Scientist: Which surface of the target does this nanobody cover? The target is a DUF5060 domain-containing protein from Eubacteriales, with this sequence: MIQNKMFELVFQGEKPDGSETLADIKAVFTNGNSSQSVKGFYDGNGTYKVRFLPREAGVYSWKVTGAVEAEGQEKSMSSIPGT

The starting binder is: QVKLQQSGGGLVQPGGSLRLSCAASESVISDSIMGWYRQAPGNQRELVATIDTDGGTNYADSVKGRFTISRDNAKNTVYLQMNNLEPGDTAVYYCNLFYRPSENTITIYWGQGTQVTVSS

The predicted pose of the binder on its target:
């Protein structure tokens, strides 16, 4: 994850529950003092996506709920000149 | 596009053993975190086991000492060895794979699911 660059989570394949819910996916990105909620989308062929634009450097915790459930952490690196 | 193909489920008596397999269509598992999840009808999906890129493993408390996750990078396959099975282990088992194709993307793939039934 890079500060001020689009970060993307891509979910592909069979989902673990027996029901399907198109476009019913949400993510929460948390960086210390703030949380941002973003709505995911269905991109066809069993693919769900979540896009997030981190404005700060630092560690973001993320949690996806709805049609897909997952969580993790990403370090947002500062925009680095020359790389 | 990576495809996960699961196999190895079925019906087994309590105390029995099964080994689940999850084969990736591409050579990506050595750079990926892989896991096994399970879901019984009407219940939430629960994590069973994970194996990280350096071979570190983690297990749900309910399966510790009975289940073993392993990876064969040459075969692009992750395994779940399930020993001393109990009726409470009855579920659909799903493998997944967390792949990082770039610094700004994580792709999570799911297998199709495999039924495991433990019945006396």
């Amino acid at each position: 994850m890079i500060q001020n660059k689009m970060f993307e989570l891509v979910f592909q394949g069979e989902k673990p529950d027996g029901s399907e819910t198109l476009a019913d996916i949400k993510a929460v990105f948390t960086n210390g003092n703030s949380s941002q909620s973003v709505k995911g989308f269905y991109d066809g062929n069993g693919t769900y996506k979540v896009r997030f634009l981190p404005r700060e450097a630092g560690v973001y915790s993320w949690k996806v709920t709805g049609a897909v459930e997952a969580e993790g952490q990403e370090k947002s690196m500062s925009s680095i000149p020359g790389t | 596009q990576v495809k996960l193909q699961q196999s190895g489920g079925g019906l087994v008596q309590p105390g029995g053993s099964l080994r689940l397999s999850c084969a990736a269509s591409e050579s990506v598992i050595s750079d990926s975190i892989m896991g096994w999840y399970r879901q019984a009808p009407g219940n939430q999906r629960e994590l069973v086991a994970t194996i990280d890129t350096d071979g570190g493993t983690n297990y749900a408390d309910s399966v510790k000492g009975r289940f073993t996750i392993s990876r064969d990078n040459a075969k692009n396959t992750v395994y779940l060895q399930m020993n001393n099975l109990e009726p409470g282990d009855t579920a659909v088992y799903y493998c997944n794979l967390f792949y990082r194709p770039s610094e700004n993307t994580i792709t999570i793939y799911w297998g199709q699911g495999t039924q495991v039934t433990v019945s006396s």

Colleague: It covers a strand running from target Phe7 to Gln12, the nearby N-terminus, and a patch including Trp62 and Glu69 to Glu74. The binder's CDR3 loop lies along that strand, with backbone hydrogen bonds like those of a β-sheet. All structures and outcomes here come from computation, not experiment. Numbering is sequential along each chain, with no antibody scheme. Mutations are always in the binder, and each variant is compared with the template, the best design so far.

Scientist: Do T105P and T107L together make the binder stick better?

Colleague: No, predicted binding is far worse. In the template's CDR3, Thr105 grazes target Phe7, Glu8 and Val10, while Thr107 rests against Val10 and Gln12. The variant has no reliable placement, so its contacts can't be read. Proline may distort the paired strand, though neither mutation is isolated.

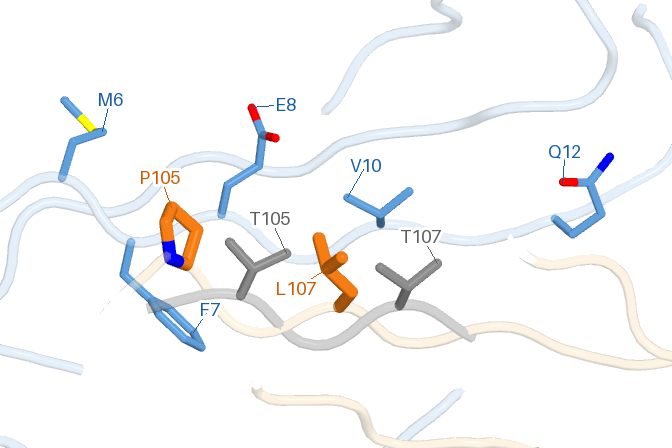
T105P and T107L near target Phe7, Glu8, Val10 and Gln12, with old side chains gray, new ones orange and target residues blue. In every panel, a dashed line is a polar contact in that particular model; the description keeps to bonds found in a majority of the models.

Scientist: Would you call T105S with Y109H beneficial, detrimental or neutral?

Colleague: Detrimental, by prediction. Serine removes a methyl group from lightly engaged Thr105, and histidine puts a smaller, more polar ring where binder Tyr109 lies against target Gln12. The variant's position is uncertain, so the cause is too.

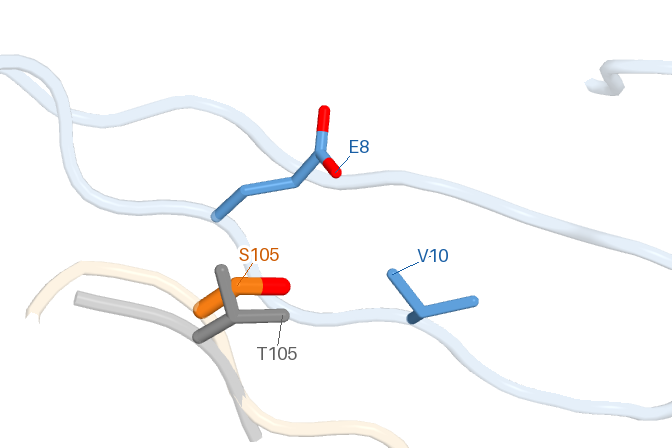
T105S beside target Glu8 and Val10.

Scientist: I need a binder at least as good as the template. Does I106Q with T107P clear that bar?

Colleague: No, it is predicted to fall far short, with no dependable docking. Binder Ile106 sits against target Phe7 and Leu9, and its backbone bonds to Glu8 and Val10. Glutamine makes that side chain more polar, while proline next door may bend the strand. Either could contribute.

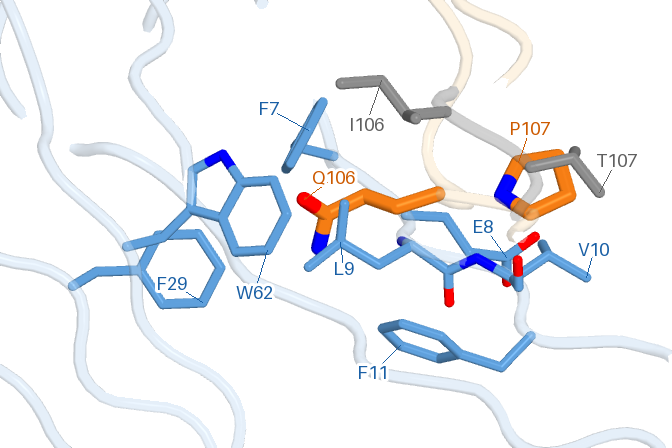
I106Q and T107P, superimposed on the template's pose, near target Phe7 to Phe11 and Trp62.

Scientist: Should I expect F98L to leave binding intact, or change it?

Colleague: Expect it to stay about intact. Binder Phe98, in CDR3, only brushes target Trp62. Leucine settles against that ring more fully, but the extra hydrophobic contact brings no clear predicted gain. The template keeps phenylalanine.

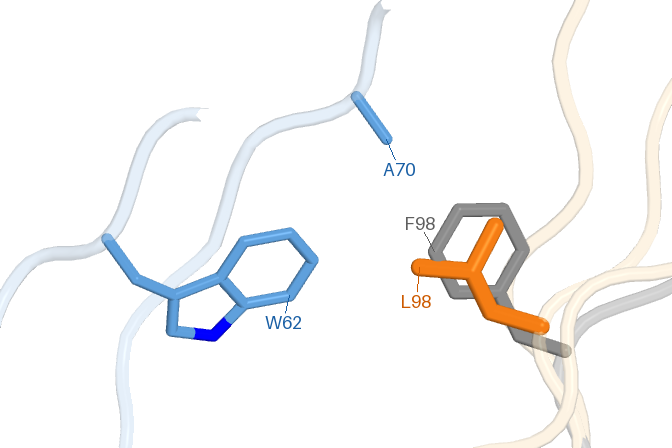
F98L beside target Trp62 and Ala70.

Scientist: Is the Y109R variant worse at binding than the template?

Colleague: Yes, it is predicted to be far worse. A flexible, charged chain replaces the ring that lies against target Gln12, and the binder no longer finds a convincing position. Since this mutation stands alone, I infer that tyrosine matters here, perhaps as a flat surface for the glutamine.

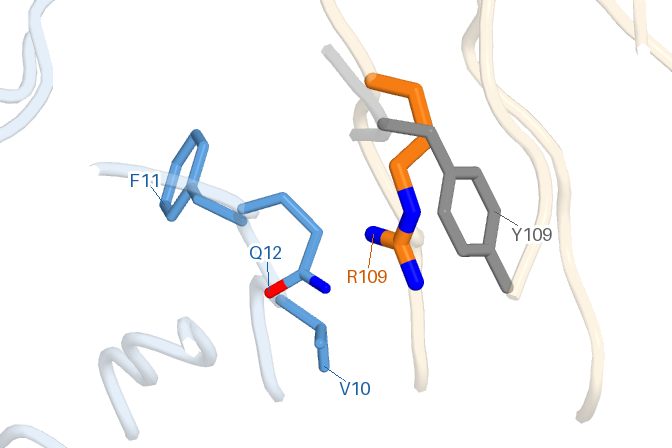
Y109R near target Val10, Phe11 and Gln12.

Scientist: What is your best estimate for I108V with Y109G: does it strengthen, weaken or preserve binding?

Colleague: It weakens binding, by this estimate. Binder Ile108 touches target Phe11 and pairs its backbone with Val10 and Gln12. Valine shortens it, while glycine removes the neighboring ring and loosens the backbone. With no trustworthy arrangement to inspect, I can't divide the blame.

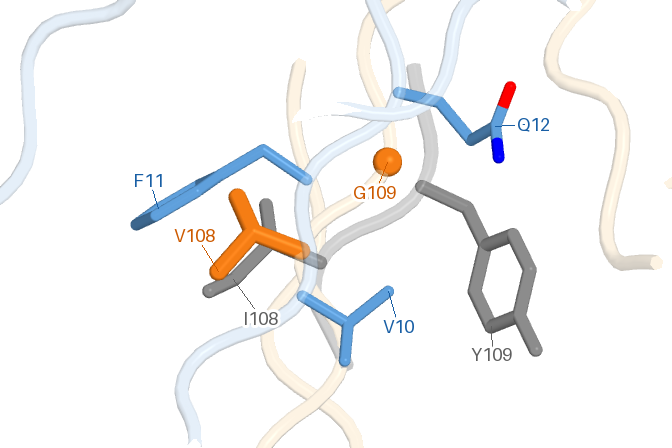
I108V and Y109G along target Val10, Phe11 and Gln12.

Scientist: Does I106P with I108Q improve the binder's hold?

Colleague: No, the modelled hold is far worse, and the placement unreliable. Proline lacks the amide hydrogen that binder position 106 would use in strand pairing, and glutamine puts a polar group where Ile108 meets target Phe11. Both are plausible causes.

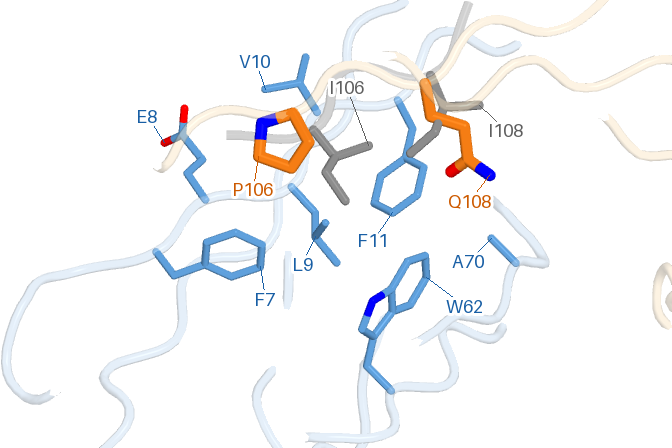
I106P and I108Q near target Phe7 to Phe11, Trp62 and Ala70.

Scientist: Which label fits R100H with N104F: beneficial, detrimental or neutral?

Colleague: Strongly detrimental, in the prediction. In CDR3, Arg100 forms a salt bridge with target Glu74, while Asn104 touches Ile2, bonds to its backbone and pairs with Glu8. Histidine is shorter than arginine and mostly uncharged, and phenylalanine's side chain can't make asparagine's hydrogen bond. That may explain it, but the new complex is too uncertain to check.

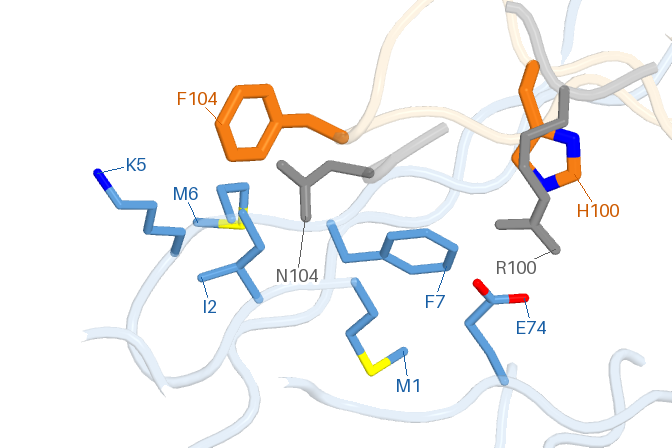
R100H and N104F near target Met1, Ile2, Phe7 and Glu74.

Scientist: Is T107S with Y109N at least as good as the template?

Colleague: No, its predicted binding falls short, and its position is unresolved. Both side chains shrink where the binder covers target Val10 and Gln12. Given Y109R, I suspect the missing tyrosine, though this pair can't establish that.

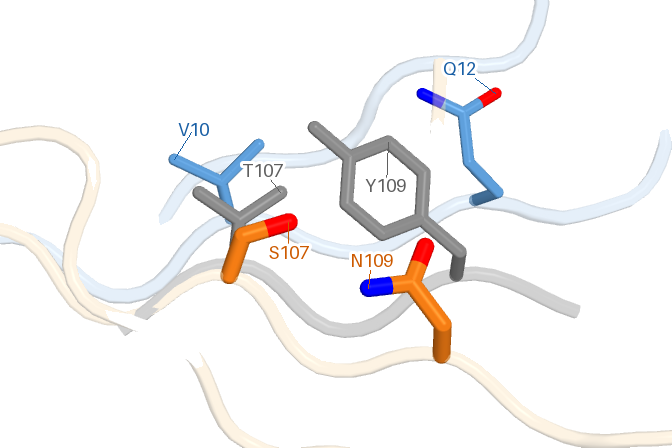
T107S and Y109N beside target Val10 and Gln12.

Scientist: Would I106L with T107W change binding, or leave it intact?

Colleague: It leaves predicted binding roughly intact. Leucine retains Ile106's contacts with target Phe7 and Leu9 and its backbone bonds. Tryptophan touches Val10 but no longer Gln12. In the framework, Arg45 and Tyr94 leave target Pro16, and Trp110 loses its backbone bond to Gln12. Position 107 apparently has room for bulk, but neither mutation is kept.

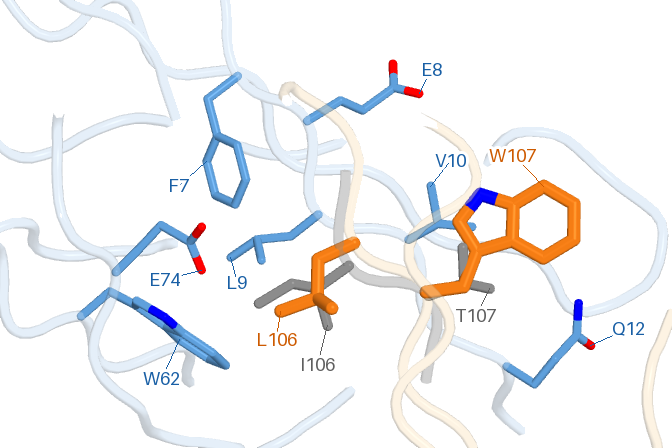
I106L and T107W near target Phe7, Leu9, Val10 and Gln12.

Scientist: Does E103D with Y109H bind worse than the template?

Colleague: Yes, it is computed to be worse, with no settled placement. Binder Glu103 in CDR3 bonds to target Met1 through the backbone, which aspartate could in principle still do. Histidine again displaces the tyrosine beside Gln12, making it my suspect, though it isn't isolated.

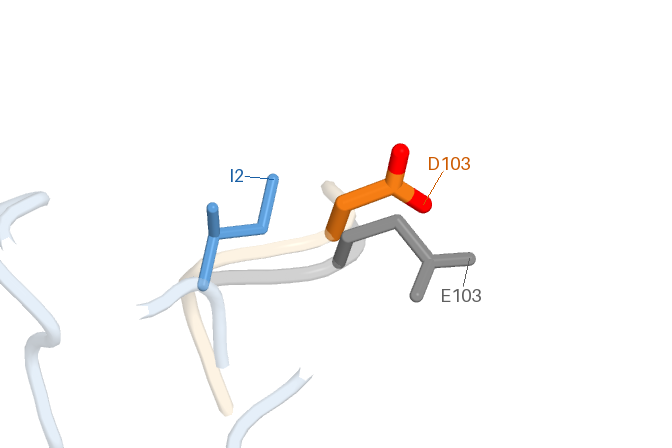
E103D beside target Ile2.

Scientist: Do you estimate that I33T with F98R strengthens, weakens or preserves binding?

Colleague: Strengthens, by this estimate, and the variant becomes the template. Where Phe98 skimmed target Trp62, arginine hydrogen-bonds to the backbone of Glu71, in an acidic stretch that should suit a positive charge. Binder Tyr94 loses contact with Pro16. Position 33, in CDR1, has no lasting target contact before or after. The new bond is the visible explanation, but Thr33 could help indirectly.

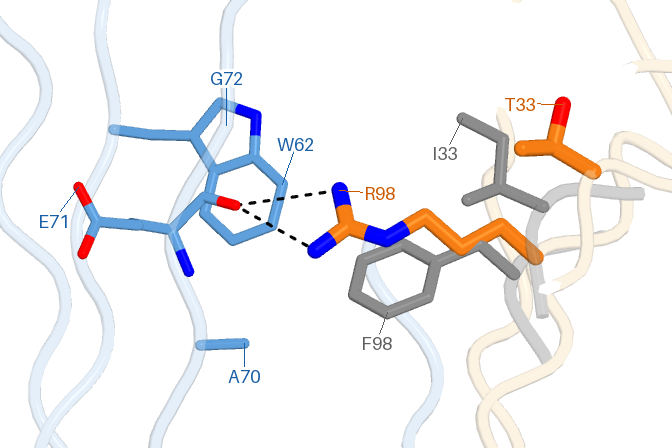
F98R and I33T, with target Trp62, Ala70, Glu71 and Gly72.

Scientist: On that template, do R100L and Y109R make the binder stick better?

Colleague: No, they make predicted binding far worse, and the docking is doubtful. Leucine can't form Arg100's salt bridge with target Glu74, and the ring beside Gln12 is gone. Y109R is already very costly alone on the starting design, so leucine's share is unknown.

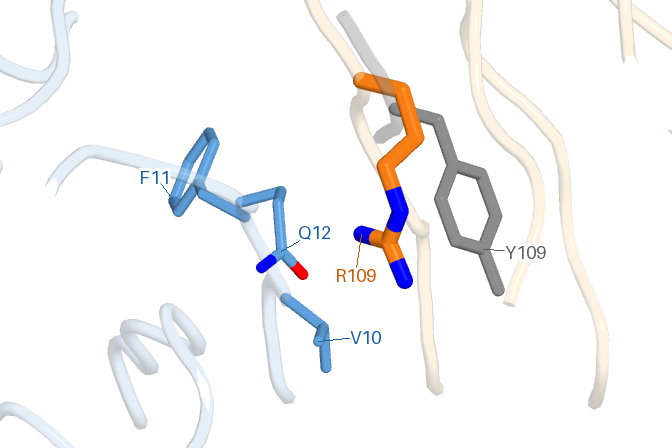
Y109R beside target Val10, Phe11 and Gln12.

Scientist: Is R98Y with T107I beneficial, detrimental or neutral?

Colleague: About neutral, as modelled, so the template stays. Tyrosine keeps the hydrogen bond to target Glu71's backbone and adds contact with Trp62, while isoleucine touches Val10 as threonine does. This suggests that a donor reaching that backbone matters more at binder position 98 than charge.

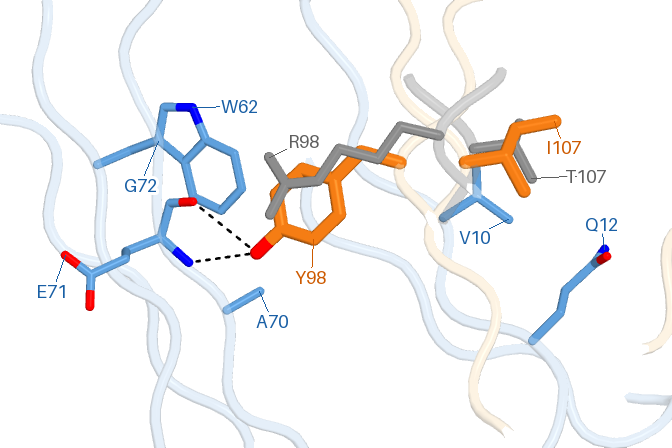
R98Y and T107I near target Val10, Trp62 and Glu71.

Scientist: Does R100N at least match the template?

Colleague: No, it is predicted to fall short. Asparagine is short and neutral, and the salt bridge to target Glu74 disappears with no steady contact in its place. Binder Asn104 gains contact with target Lys5, apparently without compensating. This single mutation argues for reach and positive charge at position 100.

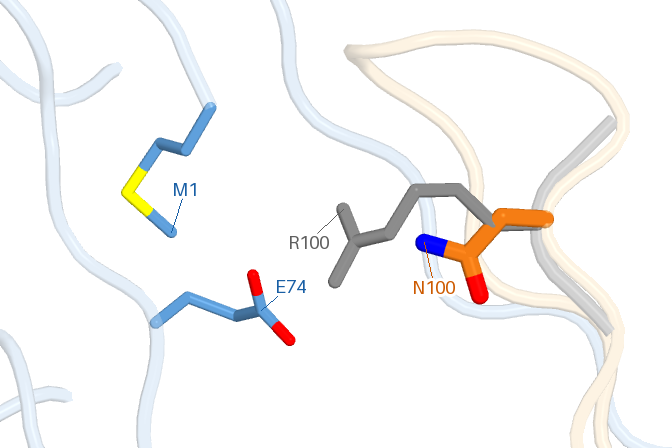
R100N near target Met1 and Glu74.

Scientist: Should I expect I106K to preserve binding or change it?

Colleague: Expect a change for the better, making this the new template. By now Ile106 touches target Glu74 as well as Phe7 and Leu9. Lysine keeps the hydrophobic contacts and the backbone bonds to Glu8 and Val10, and forms a salt bridge with Glu74. Its carbon chain seems to stand in for isoleucine while its tip meets the acid. The predicted gain comes despite binder Asn104 losing its bond to Ile2, and Ile108 and Trp110 losing theirs to Gln12.

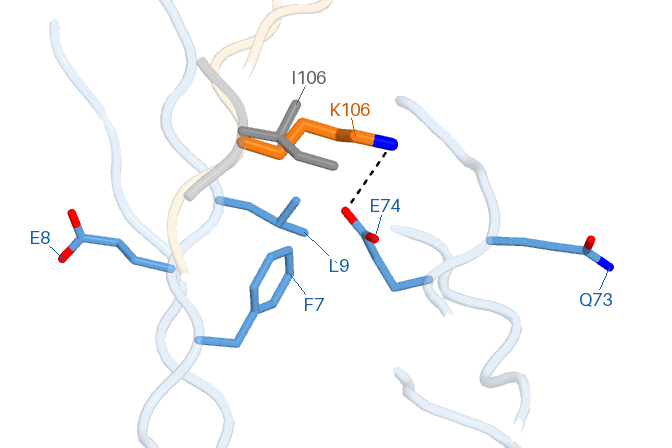
I106K near target Phe7, Leu9 and Glu74.

Scientist: Is I108V worse than this template?

Colleague: Yes, predicted binding is worse. Here Ile108 reaches both target Phe11 and Trp62. Valine keeps Phe11 and the backbone bond to Val10 but loses Trp62. I infer that isoleucine's extra carbon helps fill the space between those aromatic residues.

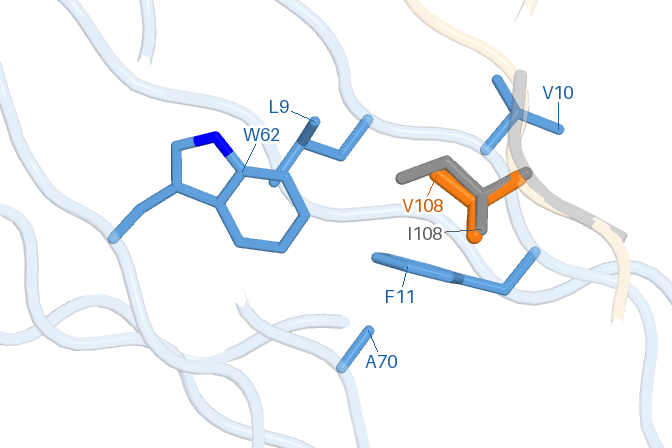
I108V near target Val10, Phe11 and Trp62.

Scientist: What would you estimate for K106A: stronger, weaker or preserved binding?

Colleague: Far weaker, by this estimate. Alanine keeps the backbone pairing and touches target Phe7, but loses Leu9 and the Glu74 salt bridge. Binder Ile108 also loses Trp62. Ile108 and Trp110 regain their backbone bonds to Gln12, so strand pairing alone seems unable to replace what the long side chain supplies.

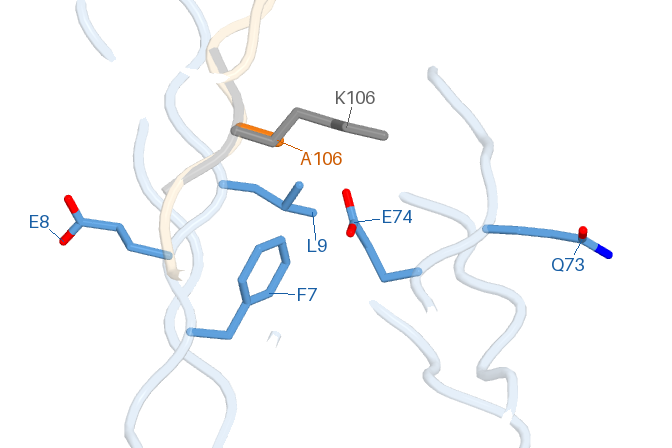
K106A near target Phe7, Leu9 and Glu74.

Scientist: Do V28I and T107S make the binder stick better?

Colleague: Yes, predicted binding improves, and both are carried forward. Position 28, in CDR1, has no persistent target contact with either side chain, and Ser107 only grazes target Val10, where threonine rested against it. The contacts don't explain the gain, and neither mutation can claim it alone.

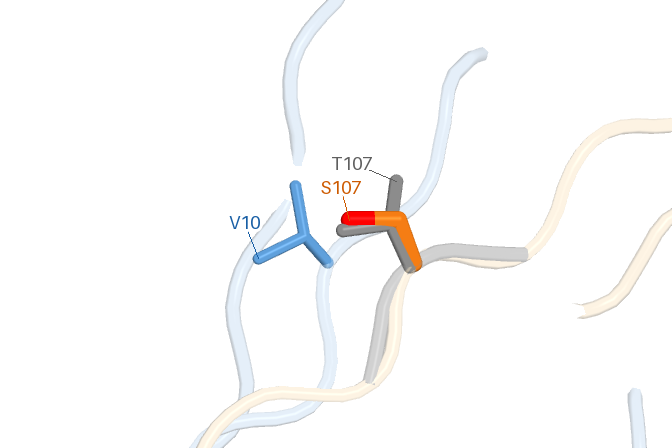
T107S beside target Val10.

Scientist: Which design is best overall?

Colleague: That last variant, which carries V28I, I33T, F98R, I106K and T107S. It is predicted to bind far better than the start, though confidence in its interface is only moderate. Its sequence is: QVKLQQSGGGLVQPGGSLRLSCAASESIISDSTMGWYRQAPGNQRELVATIDTDGGTNYADSVKGRFTISRDNAKNTVYLQMNNLEPGDTAVYYCNLRYRPSENTKSIYWGQGTQVTVSS

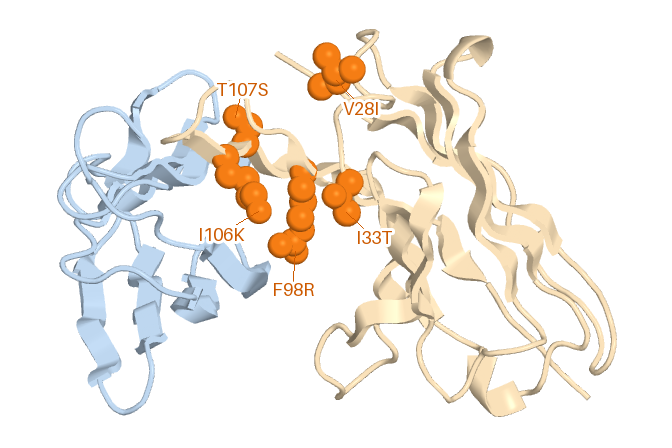
The final complex, with the target pale blue, the binder pale orange and side chains that differ from the start as orange spheres.

Scientist: So what does this target want from a binder?

Colleague: The predictions favor a CDR3 that pairs as a strand with target Glu8 and Val10, through binder positions 104, 106 and 108. Position 106 does best with lysine, which covers Phe7 and Leu9 and reaches Glu74. Position 100 favors arginine for that same acid. Position 108 wants isoleucine's hydrophobic reach to Phe11 and Trp62, and 109 favors tyrosine against Gln12. At 98, a long donor to Glu71's backbone looks useful, whether arginine or tyrosine. Position 107 appears tolerant of both small and bulky side chains.

They argue against shortening 106 or 108, removing the charge at 100, or replacing Tyr109. Proline within the paired strand also looks best avoided, although it appears only alongside other mutations.